Scientist: The target is the addiction module toxin RelE, from Bacteria.
Target sequence: MLFFYTMRIIAKRTLREFWKCDPAYLNCRGPLEAWHAIVAQSDWKTPAKIKDQFRHASFIKGNRVVFNIAGNKYRLLVKINYPHGVVYIRFIGTHAQYDQIDAETV
Starting nanobody, numbered straight along the chain: EVQLQESGGGLVQAGGSLRLSCAASGSTSLIMATGWYRQAPGKQREVVAVIHRGGSTEYVDSVKGRFTISRDNAKNTVYLQMNSLKPEDTAVYYCNVRLLVGFGKEEWGKGTLVTVSS

Modelled complex:
Amino acid sequence: MLFFYTMRIIAKRTLREFWKCDPAYLNCRGPLEAWHAIVAQSDWKTPAKIKDQFRHASFIKGNRVVFNIAGNKYRLLVKINYPHGVVYIRFIGTHAQYDQIDAETV
Amino acid sequence: EVQLQESGGGLVQAGGSLRLSCAASGSTSLIMATGWYRQAPGKQREVVAVIHRGGSTEYVDSVKGRFTISRDNAKNTVYLQMNSLKPEDTAVYYCNVRLLVGFGKEEWGKGTLVTVSS
Repeated sequence: MLFFYTMRIIAKRTLREFWKCDPAYLNCRGPLEAWHAIVAQSDWKTPAKIKDQFRHASFIKGNRVVFNIAGNKYRLLVKINYPHGVVYIRFIGTHAQYDQIDAETV
Repeated sequence: EVQLQESGGGLVQAGGSLRLSCAASGSTSLIMATGWYRQAPGKQREVVAVIHRGGSTEYVDSVKGRFTISRDNAKNTVYLQMNSLKPEDTAVYYCNVRLLVGFGKEEWGKGTLVTVSS
């Protein structure tokens, strides 16, 4: 069975550190683990394939994608290397925290 | 971008106390954890204490019961109360933050020297 086309996520530890840093964030653990499980089994060759799985995802220049986690409580920002099938986690936080970052440069 | 300014270092006799301060400015709402590290001459930098955003704390065994990390959110300042100081606590003490961006991006202060004389 070939697994070379599934996405590699760098890194799950970043998600774990987020929900562990503050008990107020524990409610994102389940949704983040679900997101990770879906993505780890996905073959994202184009943004369209991401949109099919995550209809509310937002697309930003530089191969960056923003996902809503736990409804609209949290924002997860990634940068994707489509040719190598790699998803780099760039930010996870509340929507208010997300408003304080430059999503194109983090 | 978070800027860190340490203060409170100095010369103290063994058994004495010092309180270090780390004032943070900039995007402080993005801080996931704040820590104190120290580096003695010729040695690797080591973690001393960490306070997480939610308030939980961690300490290296050699300082447990003697050092206390605390936070004043109104001042964006984290403190290290160092009691019962020993000559082996002599080091440059650095404040560090881990941020919600990147892969846990870190920002460091410039350090404050603590010298404990016997």
Every structure here, and every change in binding, is a computer model's estimate from predicted interfaces, not a measurement. The first mutant carries two edits, M32F in CDR1 and R53S in CDR2. The binder's Met32 packs against the target's Glu17 and Cys21. Its Arg53 pairs backbone to backbone with Cys21, lies against Cys21, Asp22 and Tyr25, and hydrogen-bonds to Tyr25. What happens?

Colleague: Predicted affinity decreases sharply, so the starting design stays the incumbent. The model can't settle on a placement for this mutant, which leaves no new contacts to read. Serine is too short to replace arginine's reach, which may be part of it, but the two edits can't be separated here.

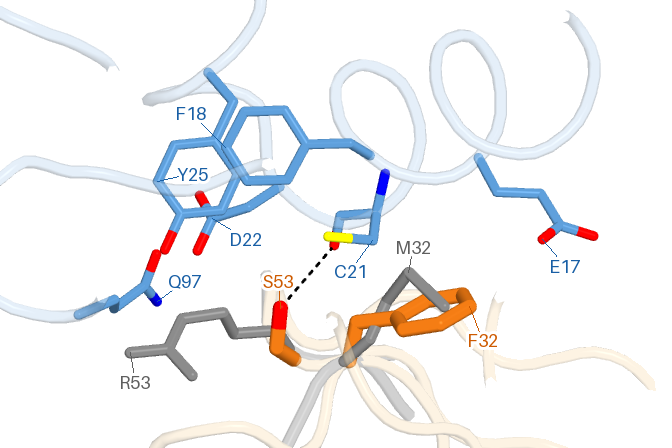
Close-up of M32F and R53S, with the old side chains in gray, the new ones in orange and the target's Glu17, Phe18, Cys21, Asp22, Tyr25 and Gln97 in blue. These views use one predicted model apiece and draw its polar contacts as dashes; a bond that most other predictions lack is treated as absent in the text.

Scientist: Now a single edit at the same CDR1 position, M32W. The old methionine touches the target's Glu17 and Cys21. Does a bigger aromatic side chain work there?

Colleague: It is predicted to be very harmful, and the incumbent is unchanged. Again no trustworthy docked arrangement emerges. Tryptophan is much bulkier than methionine and less flexible, so it probably doesn't fit the space beside Glu17 and Cys21.

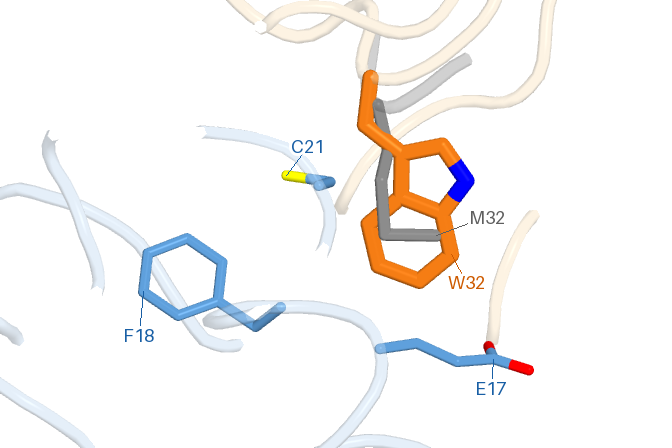
Close-up of M32W with the target's Glu17, Phe18 and Cys21.

Scientist: Next is G54A in CDR2. The binder's Gly54 makes a backbone-to-backbone hydrogen bond with the target's Cys21. The edit adds only a methyl group.

Colleague: Even so, the predicted effect is strongly negative, and the incumbent stands. The model loses its confident placement, so the contacts can't show why. One inference is that there is little room for any side chain where the backbone runs so close to the target.

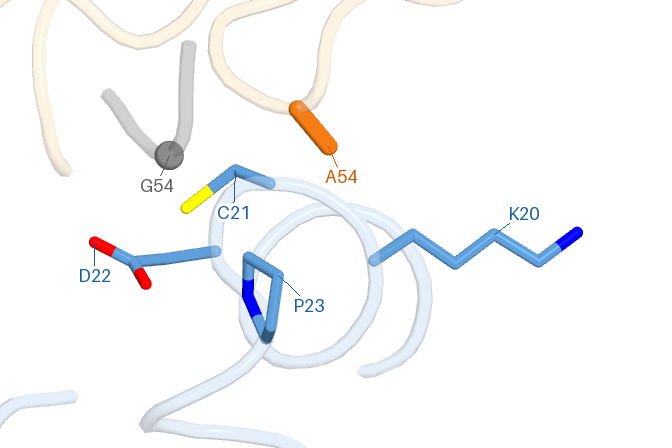
Close-up of G54A with the target's Lys20, Cys21, Asp22 and Pro23.

Scientist: Two CDR1 edits together: S29T and L30R. Ser29 hydrogen-bonds to the target's Gln97 through its backbone and also bonds to Gln100. Leu30 packs against Gln97 and Ile101.

Colleague: A large predicted loss of affinity, so neither edit is kept. No reliable interface is left to inspect. L30R puts a charge where a nonpolar side chain had met Ile101, and that is a plausible cause, though this mutant alone can't clear S29T.

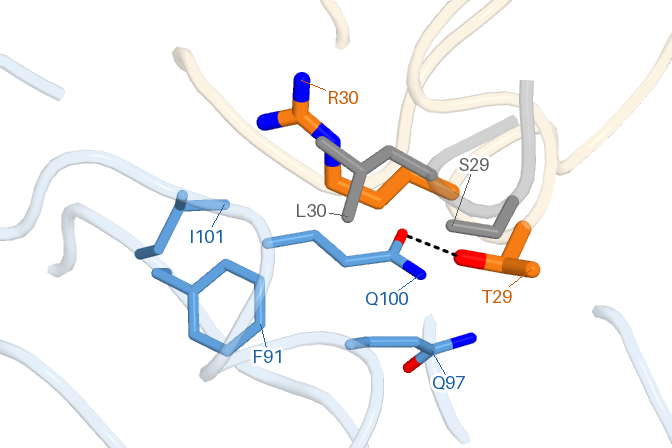
Close-up of S29T and L30R with the target's Phe91, Gln97, Gln100 and Ile101.

Scientist: Back to Gly54, with its backbone bond to the target's Cys21. This time the edit is G54R, a long, charged side chain.

Colleague: Predicted to be severely harmful; the incumbent holds. The model finds no dependable pose here either. Arginine's bulk is the likely problem, in line with what the much smaller alanine did.

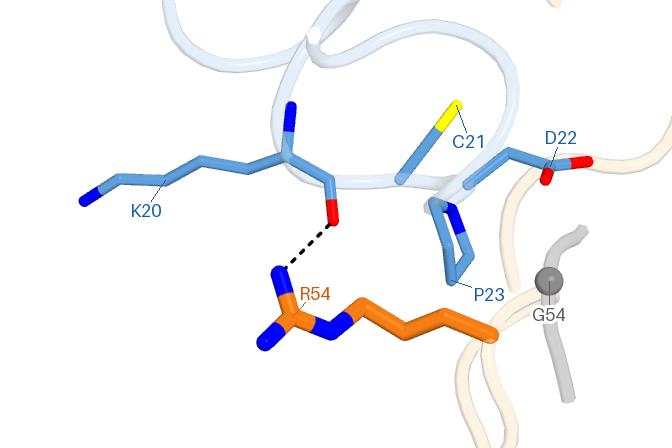
Close-up of G54R with the target's Lys20, Cys21, Asp22 and Pro23.

Scientist: Then H52L, also in CDR2. The binder's His52 packs against the target's Cys21. What does swapping the polar ring for a nonpolar chain do?

Colleague: Predicted affinity increases, and H52L is carried forward in a new incumbent. Leu52 packs against the same Cys21. The contact list barely changes, so the likely gain is in its character: leucine is nonpolar and gives up less to sit against a cysteine.

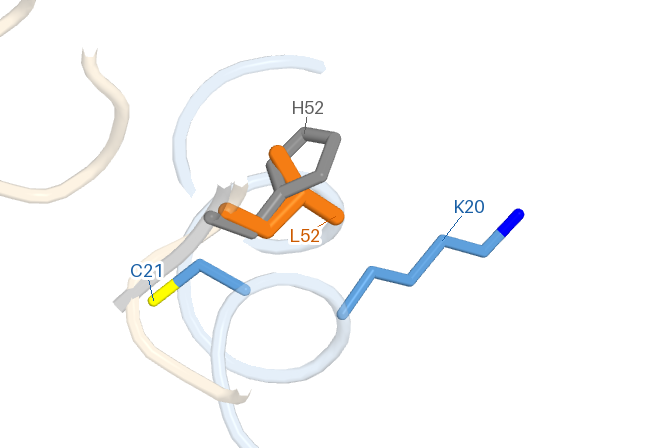
Close-up of H52L with the target's Lys20 and Cys21.

Scientist: From that incumbent, L52Y. Leu52 now packs on the target's Cys21, and tyrosine would offer a larger, aromatic surface.

Colleague: This one is predicted to be harmful, so Leu52 stays. Tyr52 makes only marginal contact with Cys21, and elsewhere the binder's Leu100 loses its packing on the target's Phe91. Tyrosine's larger, partly polar ring seems to suit this spot less well than compact leucine.

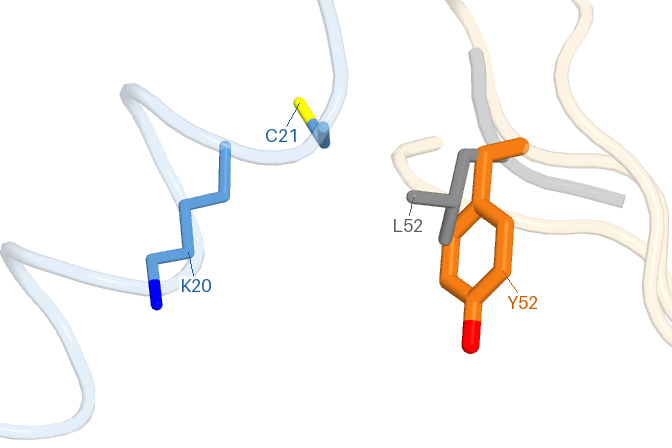
Close-up of L52Y with the target's Lys20 and Cys21.

Scientist: On to CDR3, with G102N. Gly102 pairs backbone to backbone with the target's Arg90. Asparagine could add a polar side chain to that.

Colleague: The edit is predicted to be harmless but no real help, and the incumbent remains. Asn102 keeps the backbone pairing and gains another hydrogen bond to Arg90. The contacts don't explain why that extra bond brings no benefit.

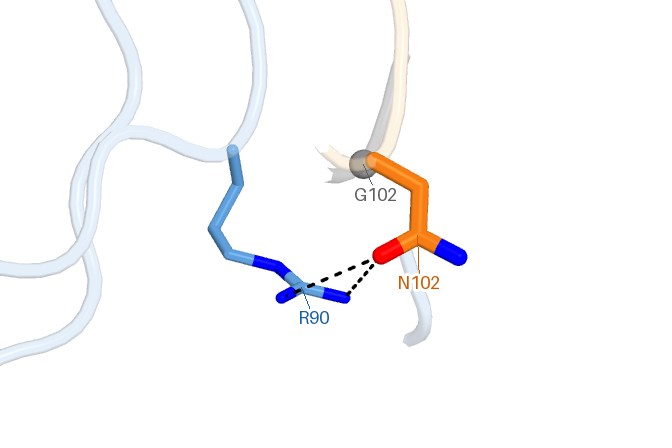
Close-up of G102N with the target's Arg90.

Scientist: Another pair: S29T in CDR1 and R98S in CDR3. Ser29 has its bonds to the target's Gln97 and Gln100. The binder's Arg98 forms a salt bridge with the target's Glu17, but it also sits near the like-charged Arg13.

Colleague: Predicted affinity decreases, and both edits are dropped. Thr29 preserves both of serine's hydrogen bonds, while Ser98 has no lasting contact with the target. Losing the salt bridge to Glu17 is therefore the likelier cause, although neither edit is isolated.

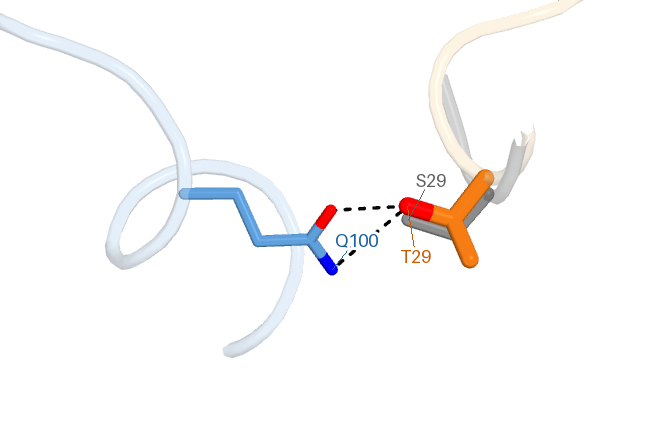
Close-up of S29T with the target's Gln100.

Scientist: Here is S29L together with E106K. Ser29 is as before, bonded to the target's Gln97 and Gln100. Glu106, in CDR3, has no steady contact with the target.

Colleague: The predicted effect is positive, and both edits enter the new incumbent. Leu29 packs on the target's Ala96, Gln97 and Gln100 and keeps the backbone bond to Gln97, though the bond from Ser29 to Gln100 goes. The binder's Leu30 also gains packing on Gln100, while Arg53 loses a salt bridge with Asp22. Lys106 touches nothing steadily. Leucine's added nonpolar surface is a reasonable explanation, but a share from E106K can't be excluded.

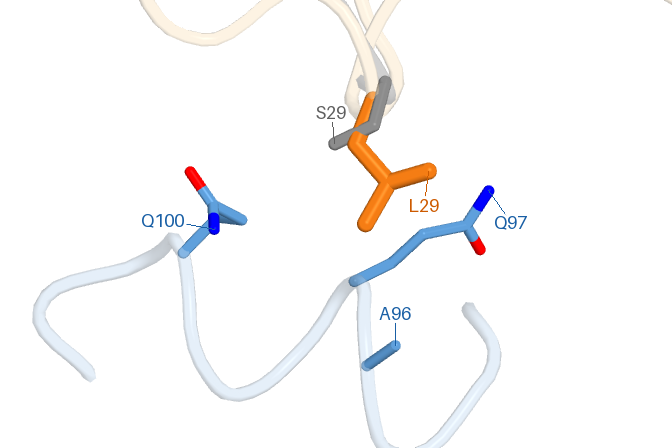
Close-up of S29L with the target's Ala96, Gln97 and Gln100.

Scientist: G54A again, now on this improved background. Gly54 still has its backbone bond to the target's Cys21. Does the new setting tolerate the methyl?

Colleague: No, predicted affinity falls steeply once more, and glycine stays. This time there is a pose to read. Ala54 keeps the bond to Cys21 and packs on Asp22 and Pro23, and the binder's Arg53 regains its salt bridge with Asp22. But Arg53 loses its own backbone pairing with Cys21, Leu52 comes off Cys21, and Met32 comes off Glu17. Even a methyl seems to shift the neighbours out of place.

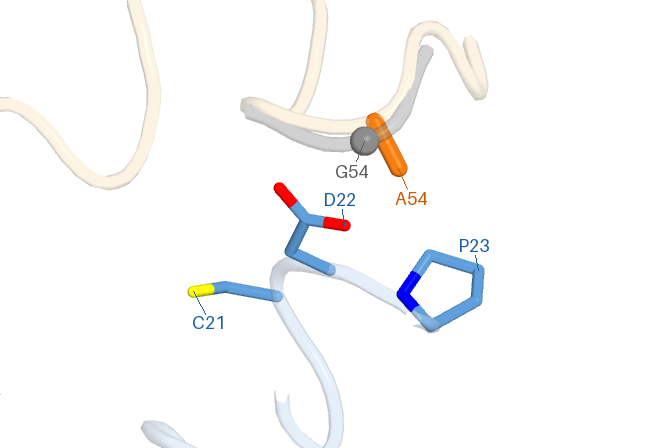
Close-up of G54A with the target's Cys21, Asp22 and Pro23.

Scientist: M32P next. Met32 packs on the target's Glu17 and Cys21, and proline is smaller and rigid.

Colleague: Very harmful, by prediction, and the incumbent is untouched. The model offers no firm pose. Proline lacks methionine's length and flexibility, so it probably can't fill the same space.

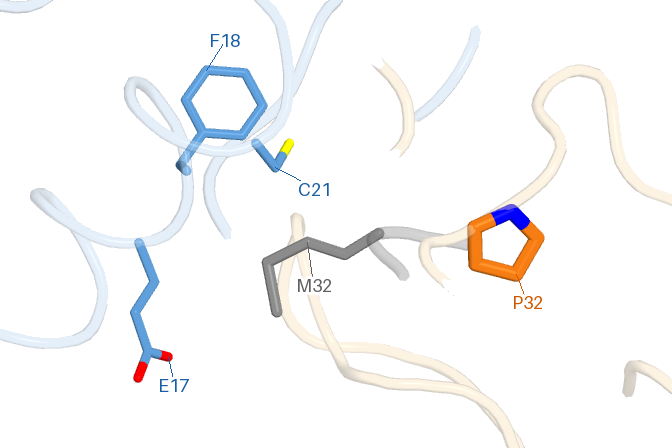
Close-up of M32P, laid onto the earlier design's pose, with the target's Glu17, Phe18 and Cys21.

Scientist: What about S27L, at the edge of CDR1? Ser27 only grazes the target's Gln100.

Colleague: The predicted effect is negative, so serine is retained. Leu27 does no more than graze Gln100 itself. Further off, the binder's Val101 gains packing on the target's Thr14, and Phe103 gains Phe91 and Ile101 but leaves Ile10. Arg98 loses its salt bridge with Glu17. That lost charge pairing may outweigh the gains, though the contacts are mixed.

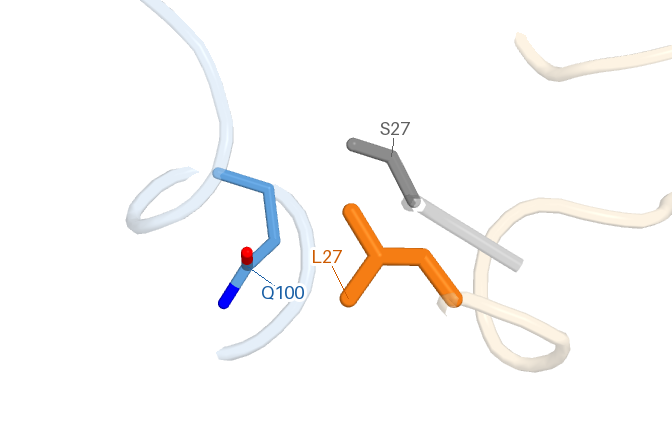
Close-up of S27L with the target's Gln100.

Scientist: One more at Gly54, the residue paired with the target's Cys21: G54D, a small side chain with a negative charge.

Colleague: A large drop in predicted affinity, and glycine remains. Asp54 packs on Pro23 but loses the backbone bond to Cys21. Arg53's backbone pairing there goes too, as do Leu52's contact with Cys21 and Met32's with Glu17. Leu29 gains a backbone bond to Gln100, and Arg53 a salt bridge with Asp22, without making up the difference. As with alanine, any side chain here appears to disturb the surrounding contacts.

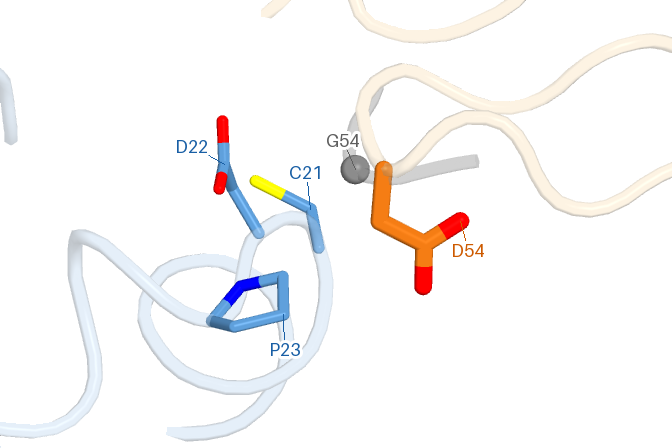
Close-up of G54D with the target's Cys21, Asp22 and Pro23.

Scientist: In CDR3, V101L. Val101 lies only lightly against the target's Arg90, Phe91, Ile101 and Val106.

Colleague: Predicted affinity is essentially unchanged, so the incumbent keeps valine. Leu101 packs properly on Val106. Arg53 gains a salt bridge with Asp22, and Phe103 trades Ile10 for Arg90. These gains and losses may roughly cancel.

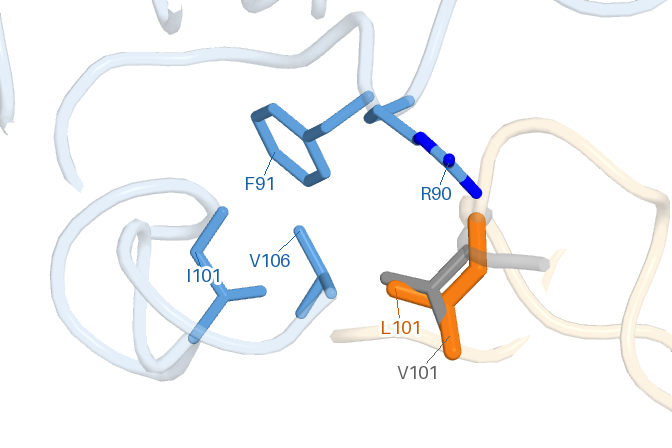
Close-up of V101L with the target's Arg90, Phe91, Ile101 and Val106.

Scientist: And V101Y, at the same position, with the same light contacts to start from?

Colleague: Predicted to be helpful, and it becomes the new incumbent. Tyr101 packs on both Phe91 and Val106, and the binder's Phe103 adds packing on Arg90. A broad aromatic ring probably covers this nonpolar patch better than valine or leucine does.

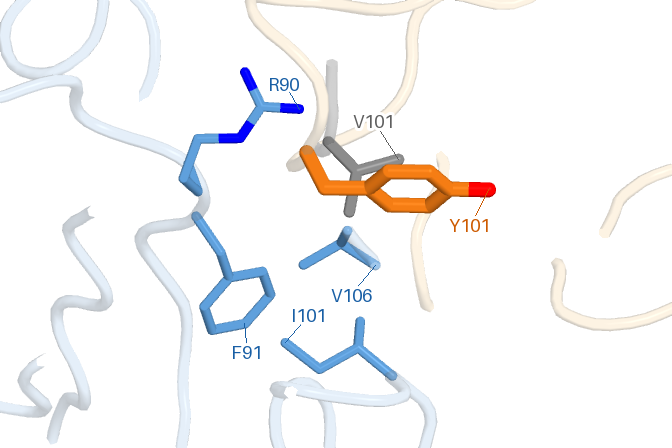
Close-up of V101Y with the target's Arg90, Phe91, Ile101 and Val106.

Scientist: So which design is best overall?

Colleague: That last mutant. It carries S29L, H52L, V101Y and E106K, and its predicted affinity is far above the starting design's.
Best design: EVQLQESGGGLVQAGGSLRLSCAASGSTLLIMATGWYRQAPGKQREVVAVILRGGSTEYVDSVKGRFTISRDNAKNTVYLQMNSLKPEDTAVYYCNVRLLYGFGKKEWGKGTLVTVSS

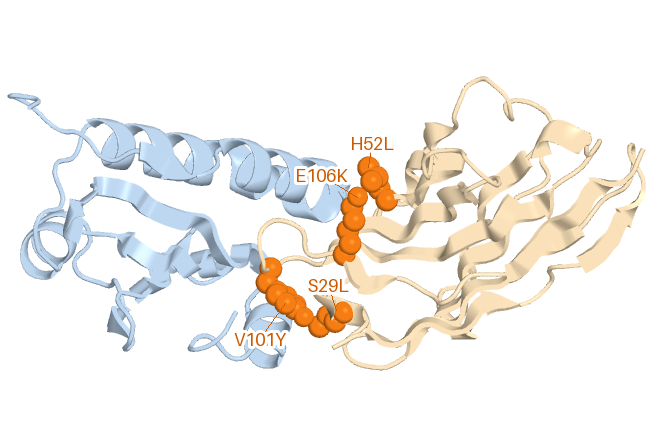
The whole final complex, with the target in pale blue, the binder in pale orange and the side chains that differ from the start as orange spheres.

Scientist: What does this target want from a binder, then?

Colleague: Around the target's Cys21, the predictions favor a tight, mostly nonpolar fit. Position 54 should stay glycine: alanine, arginine and aspartate all cost a great deal. Position 52 favors leucine over histidine or tyrosine. Position 32 favors methionine, since tryptophan and proline both fail there, as does phenylalanine, though only alongside R53S. Arg53 looks worth keeping for its bonds to Cys21 and Tyr25, but it was never tested alone.

Scientist: And the rest of the surface?

Colleague: Near Gln97, Gln100 and Ile101, nonpolar side chains at 29 and 30 look best. The evidence is shared, because S29L came with E106K and L30R with S29T. In CDR3, an aromatic at 101 suits Phe91 and Val106, and Gly102 can change to asparagine without gain. Arg98 is probably worth keeping for its salt bridge with Glu17. Leu100 and Phe103 pack on the target throughout most of this, but neither was varied. What to avoid is any side chain at 54, a charge at 30, and bulky or rigid replacements at 32.